# Designing a minibinder against ribosomal protein uL10

The target was large ribosomal subunit protein uL10 from Nitrospirota.

Target sequence: MDRTEKQAVVDKLHERFSRSRAAVLADYRGLTVEEVTGLRKKLRDSGVDLKVVKNTLARRAAQGTPAEGLAAHLRGPMAIALSYGDPVAPARLLAEFAKGQEKVKIMGGVVEGVFLDAAGIRRVAELPGLNALRGKIAGLLSAPAGRLVGVLAAPGGQVARVLKARAEAGS

Starting binder: HMSEDERRKAAMAAILQEIVDALSEEIQELENKIRENERKGKAHLNQKFKEDVVIKKILRARVRQEMAEL

Backbone model:
Amino acid sequence: MDRTEKQAVVDKLHERFSRSRAAVLADYRGLTVEEVTGLRKKLRDSGVDLKVVKNTLARRAAQGTPAEGLAAHLRGPMAIALSYGDPVAPARLLAEFAKGQEKVKIMGGVVEGVFLDAAGIRRVAELPGLNALRGKIAGLLSAPAGRLVGVLAAPGGQVARVLKARAEAGS
Amino acid sequence: HMSEDERRKAAMAAILQEIVDALSEEIQELENKIRENERKGKAHLNQKFKEDVVIKKILRARVRQEMAEL
């Protein structure tokens, strides 16, 4: 790749990082081409771009963007899952995919401008999705307030405790 | 005189606002801890607090998005 082509890749990725709300790093070594293609399609169906770019170009592209914190953590072969709307989607989808494919490992990421390690990204993946949140709140309108809290309790215990206290006050 | 649908939306908005308020209070407490540690030269203790803040801010933003869509 000549200097002009490299700069074009950097410029395009920089624009994407600038718009991104989340950028999650995944180690995908050992996946077949078919498996990577399937992962890319599943992510794209949910509005998440999967990019494989040489780390030196990705570091250059991340400078001056919300994804700047990635630069120090780009090591080895990495794929970058980018979201522009839902900051949870890359973490959730990669965590779901990794349950069925042990070759995929979440290595960390930047979410809303803050770097999180692999454990932090998995915590983000556990946050309720928009559809799940709507369903749980709709259940509250039809049922005793304590049921919403019970369904939410497993992930993020502090959040569940807060929701339980508020829901019980409304009964 | 409210329809059942209007009553359901009002109850939803109230719950979402309480969640926003509770998250905002927790975020403020964590940010206070972060600033205290920085002031005392203990910034190395802040990584977990910073992670918690980001996660709670994401959840708060999602709840606010639900409110805007009512």

Every structure and outcome below was computed, and none was measured in an experiment.

1. I19L with K56R left predicted binding about level with the starting binder, which remained the incumbent, or best design so far. Binder Ile19 had rested against target Leu163, whereas leucine only grazed target Leu152. The new Arg56 lay near the like charge of target Arg123, at no evident net cost.

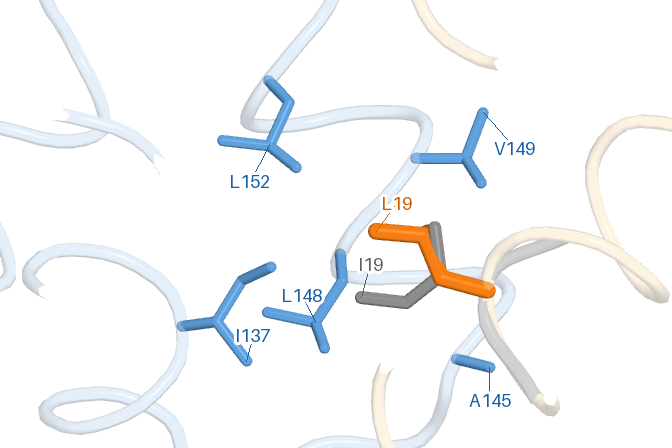
I19L near target Leu148 and Leu152, with the old binder laid onto the new pose, the old side chain gray, the new one orange and target residues blue. Throughout, dashed lines are the polar contacts of just the one model drawn; only those that persist from model to model count as bonds in the text.

2. I55M and E69D, both in the second helix, made no appreciable difference in the model. Methionine kept isoleucine's contacts with target Arg123 and Val124 but lost Leu127. Aspartate, although shorter than glutamate, preserved the salt bridge to target Arg134.

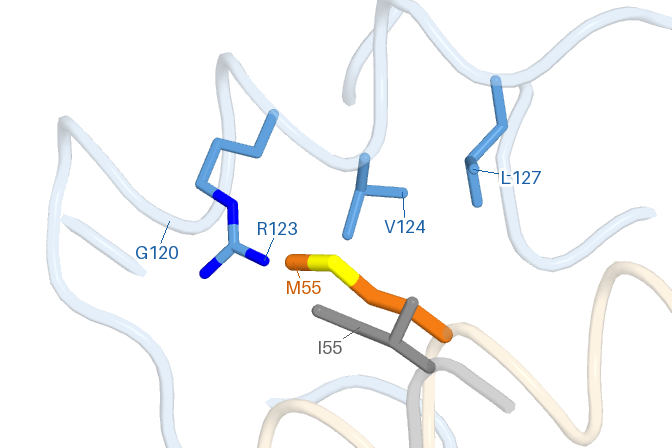
I55M beside target Arg123, Val124 and Leu127.

3. E51D with E66D was predicted to destabilize the complex. Binder Glu51 and Glu66 had formed salt bridges with target Arg123 and Arg134, respectively. Shorter acids may have lacked the reach, but the model could not place this binder reliably enough to tell.

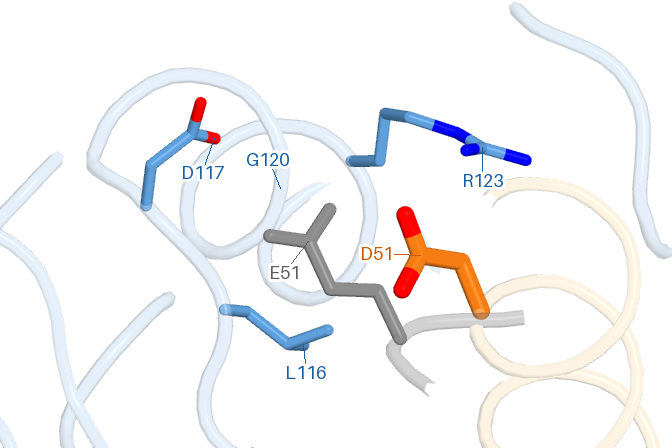
E51D with target Leu116, Asp117 and Arg123.

4. E51M with E66F was expected neither to help nor to hurt. Binder Met51 lay against target Leu116 and Gly120, and Phe66 against target Arg134 and Ile137. New nonpolar contact, together with relief from the like charge of target Asp117, may have offset the lost salt bridges.

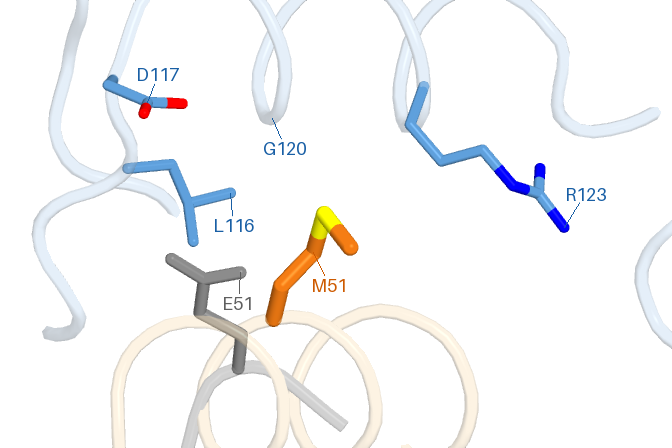
E51M beside target Leu116 and Gly120.

5. I15F, R62Y and E66F together left the design about as likely to bind, by the model. Binder Phe15 reached target Leu141 and Leu163 from the first helix, and Phe66 again met target Ile137. Tyr62 replaced the salt bridge to target Asp86 with a hydrogen bond and gave up the hydrogen bond to the backbone of target Pro128, so gains and losses may have cancelled.

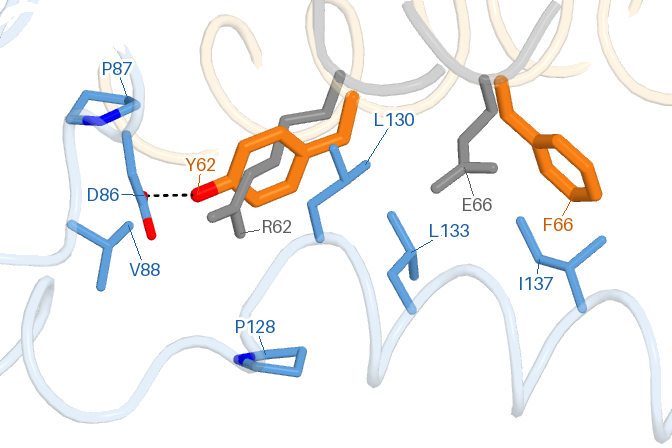
R62Y and E66F with target Asp86, Leu130, Leu133 and Ile137.

6. E18A with E51Q gave a predicted gain, and this design became the incumbent. Binder Glu51 had paired with target Arg123 but also sat near target Asp117. Neutral glutamine kept the contact with target Leu116, and removing the repulsion may have outweighed losing the salt bridge. Ala18 lost glutamate's contact with target Arg166. Neither mutation was tested alone.

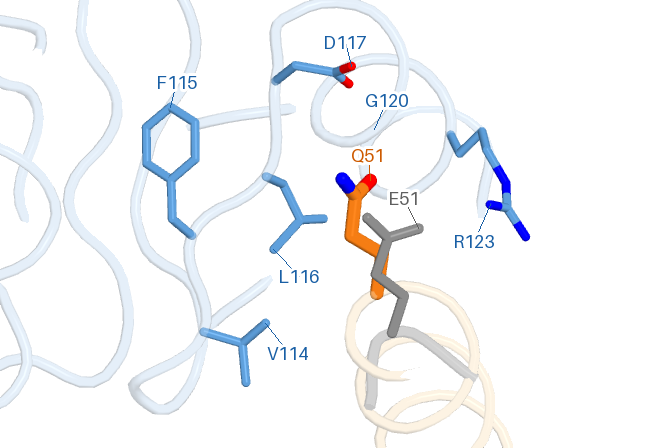
E51Q beside target Leu116, Asp117 and Arg123.

7. I58L and E66F were predicted to stabilize the complex, and both were carried forward. Binder Leu58 kept target Pro87 and Leu127 and added Val124. Phe66 traded a salt bridge for a broader surface formed by target Leu130, Leu133, Arg134 and Ile137, which suited an aromatic ring. Because E66F had brought no net benefit in designs 4 and 5, the gain may have depended on Leu58 or on the combination.

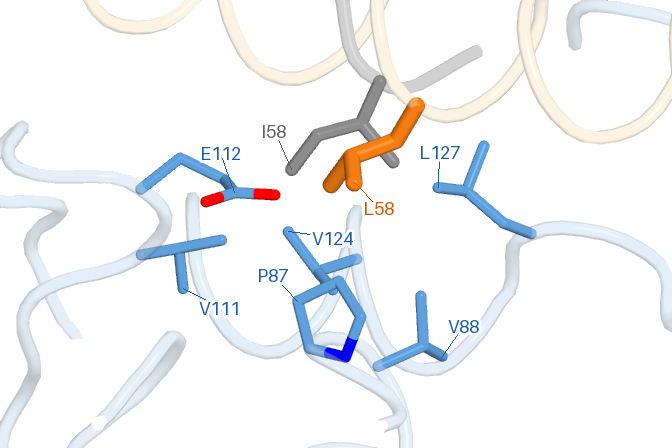
I58L among target Pro87, Val124 and Leu127.

8. R8I with Q51R made the design far less likely to bind, by the model, and no dependable pose emerged. Binder Arg8 had only brushed target Leu141 and Ser142, while Gln51 had leaned on target Leu116. Arginine at position 51 might have been repelled by target Arg123, although a cost from R8I could not be excluded.

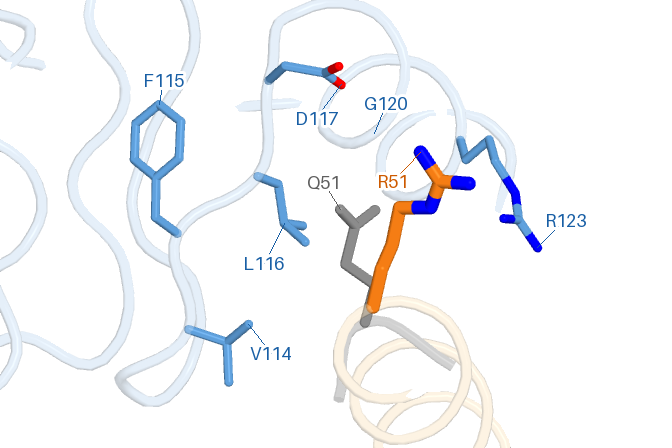
Q51R with target Leu116, Asp117 and Arg123.

9. A18E, R62M and F66R produced a large predicted loss. Binder Arg66 gave up the ring's contacts with target Leu130, Leu133 and Ile137 and put a positive charge beside Arg134, a plausible double penalty. Met62 kept target Gly129 but lost Leu130. A new salt bridge from binder Glu18 to target Arg166 did not compensate.

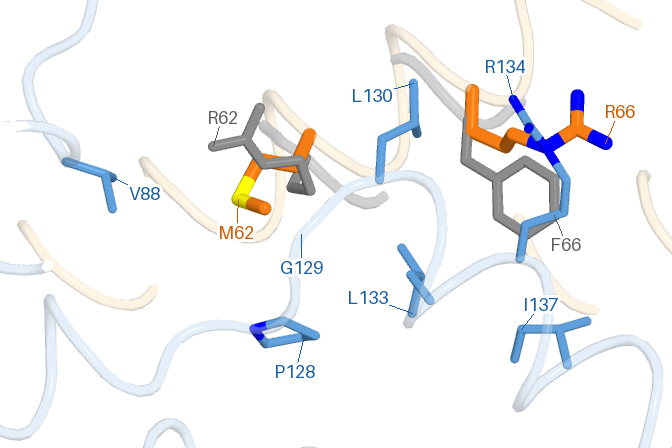
R62M and F66R near target Gly129, Leu130 and Arg134.

10. E26L with F66W was expected to hurt considerably. Binder position 26 made only glancing contact before and after. Tryptophan retained target Leu133, Arg134 and Ile137 but lost Leu130, and binder Val63 parted from target Leu133. The larger ring may have disturbed the local fit, though these modest shifts did not fully explain so large a loss.

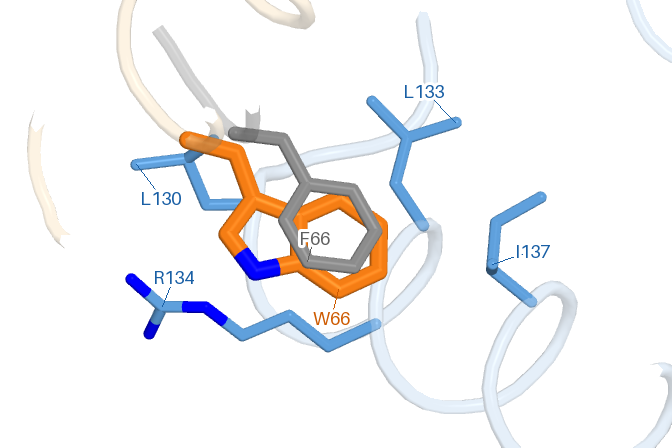
F66W with target Leu130, Leu133, Arg134 and Ile137.

11. A18E, Q51E and R62I were roughly neutral in the prediction, and the incumbent stood. Binder Glu18 paired with target Arg166, Glu51 again lay near the negative charge of target Asp117, and Ile62 only skimmed the target around Leu130. Arginine at position 62 thus appeared dispensable in this combination.

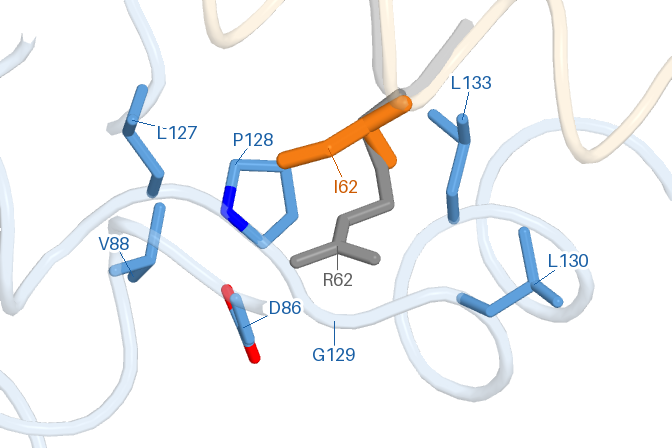
R62I near target Leu127, Pro128, Leu130 and Leu133.

12. With I15E and D52V, the model rated binding less likely. Binder Ile15 had touched target Leu141, and Asp52 had formed a salt bridge with target Arg123. Neither replacement held a steady contact. Each looked mismatched, one offering a charge to a hydrophobic partner and the other a hydrocarbon to a charged one.

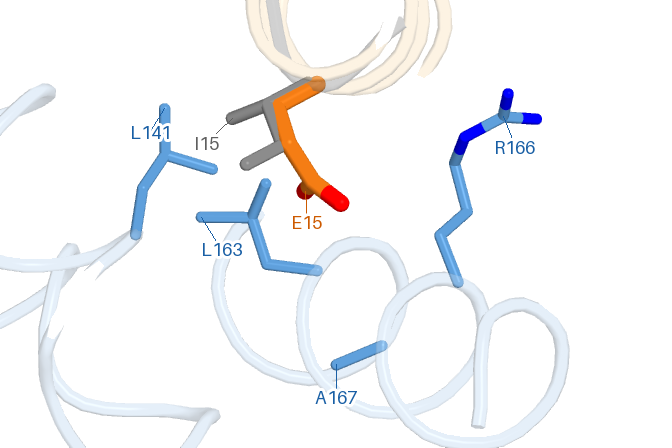
I15E near target Leu141 and Leu163.

13. R8M, I55R and L58Y were predicted to destabilize the complex severely, and the binder's placement became uncertain. Binder Ile55 had nestled against target Leu116, Arg123 and Val124, and Leu58 against target Pro87, Val124 and Leu127. A positive charge and a bulky, hydroxyl-bearing ring probably suited this largely nonpolar patch poorly.

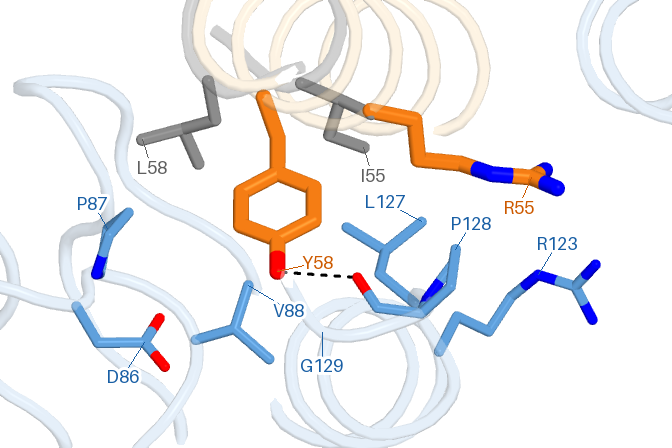
L58Y and I55R with target Pro87, Arg123 and Leu127.

14. Q51S, L59V and R62N led to a steep predicted loss. All three shortened side chains on the second helix. Binder Ser51 kept only faint contact with target Leu116, Val59 no longer reached target Pro128, and Asn62 settled against target Leu130 and Leu133. Binder Gln47 also lost its hydrogen bond to the backbone of target Phe115, suggesting a generally looser fit.

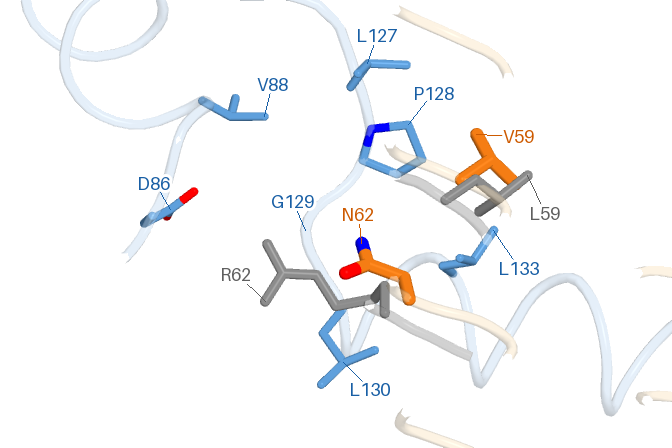
R62N and L59V near target Pro128, Leu130 and Leu133.

15. Q51M with Q65M was expected to hurt. The methionines touched the same target residues as the glutamines had, Leu116 and Leu130 respectively, so the contacts offered no explanation.

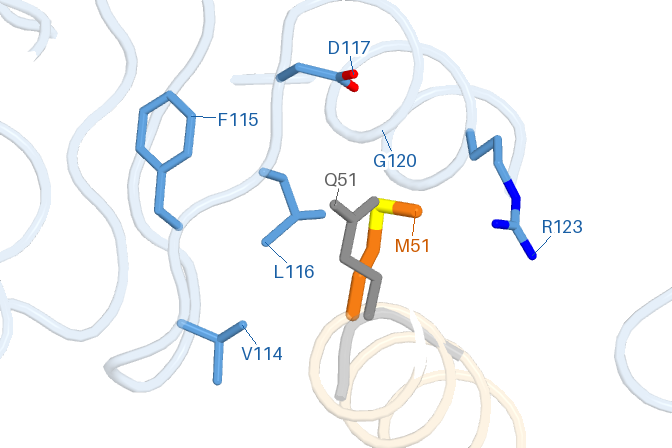
Q51M beside target Leu116 and Asp117.

16. L16G, A18E and V54T made the design more likely to bind, by the model, and all three were kept. Binder Gly16 and Glu18 had no steady target partner, while Thr54 retained target Val111 but lost Val114. Elsewhere, binder Ile15 gained target Leu140, Leu59 gained target Leu127, and Ile19 moved from target Leu163 to Ile137. The helices may have settled differently, but no single mutation could be credited.

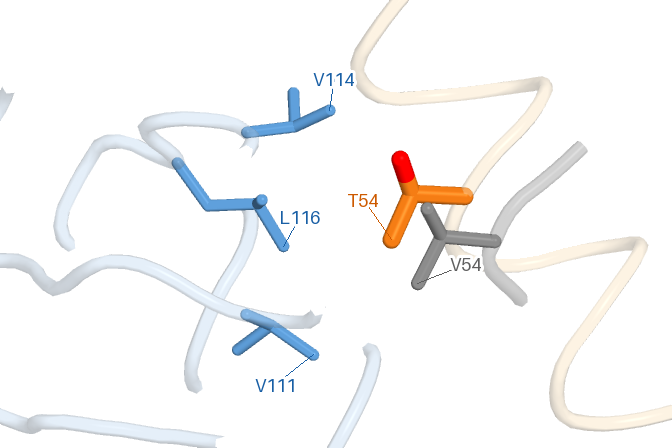
V54T beside target Val111, Val114 and Leu116.

Design 16 was the best overall and, by the model, far more likely to bind than the starting binder. It carried L16G, E51Q, V54T, I58L and E66F, with position 18 back at glutamate, and its interface was predicted with confidence.

Final binder: HMSEDERRKAAMAAIGQEIVDALSEEIQELENKIRENERKGKAHLNQKFKQDVTIKKLLRARVRQFMAEL

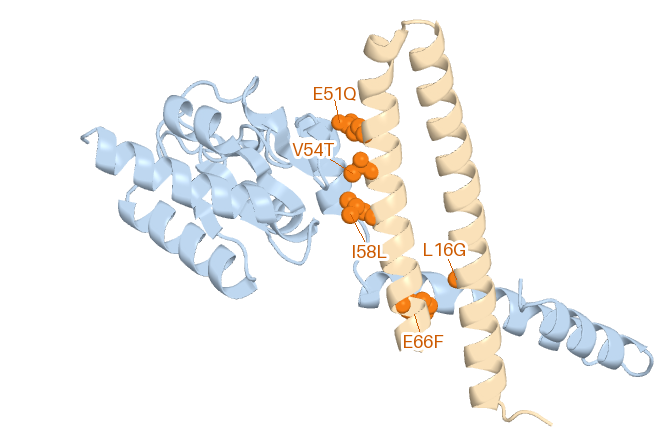
The final complex, with the target pale blue, the binder pale orange and side chains that differ from the start as orange spheres.

Against this target, the predictions favored a hydrophobic face spanning two helices. On the binder's first helix, Ala11, Met12, Ile15 and Ile19 covered the target patch from Ile137 to Leu141. On the second, aliphatic Ile55, Leu58 and Leu59 covered target Pro87, Val88, Leu116, Val124, Leu127 and Pro128. Binder Val63 met target Leu133, and Phe66 laid its ring against target Arg134 and Ile137.

Around that face, the favored design placed polar side chains. Binder Gln47 and Gln51 formed hydrogen bonds to the target backbone at Phe115 and Asp117. Binder Lys48, Asp52 and Arg62 formed salt bridges with target Asp117, Arg123 and Asp86, respectively, although position 62 tolerated tyrosine or isoleucine in some combinations.

The predictions disfavored designs that put charge at binder positions 15 or 55, arginine or aspartate at 51 or 66, or larger rings at 58 or 66. They also disfavored designs that removed the acid at 52, shortened 51, 59 and 62 together, or placed methionine at both 51 and 65. Since every design combined mutations, these cautions applied most firmly to the combinations tried.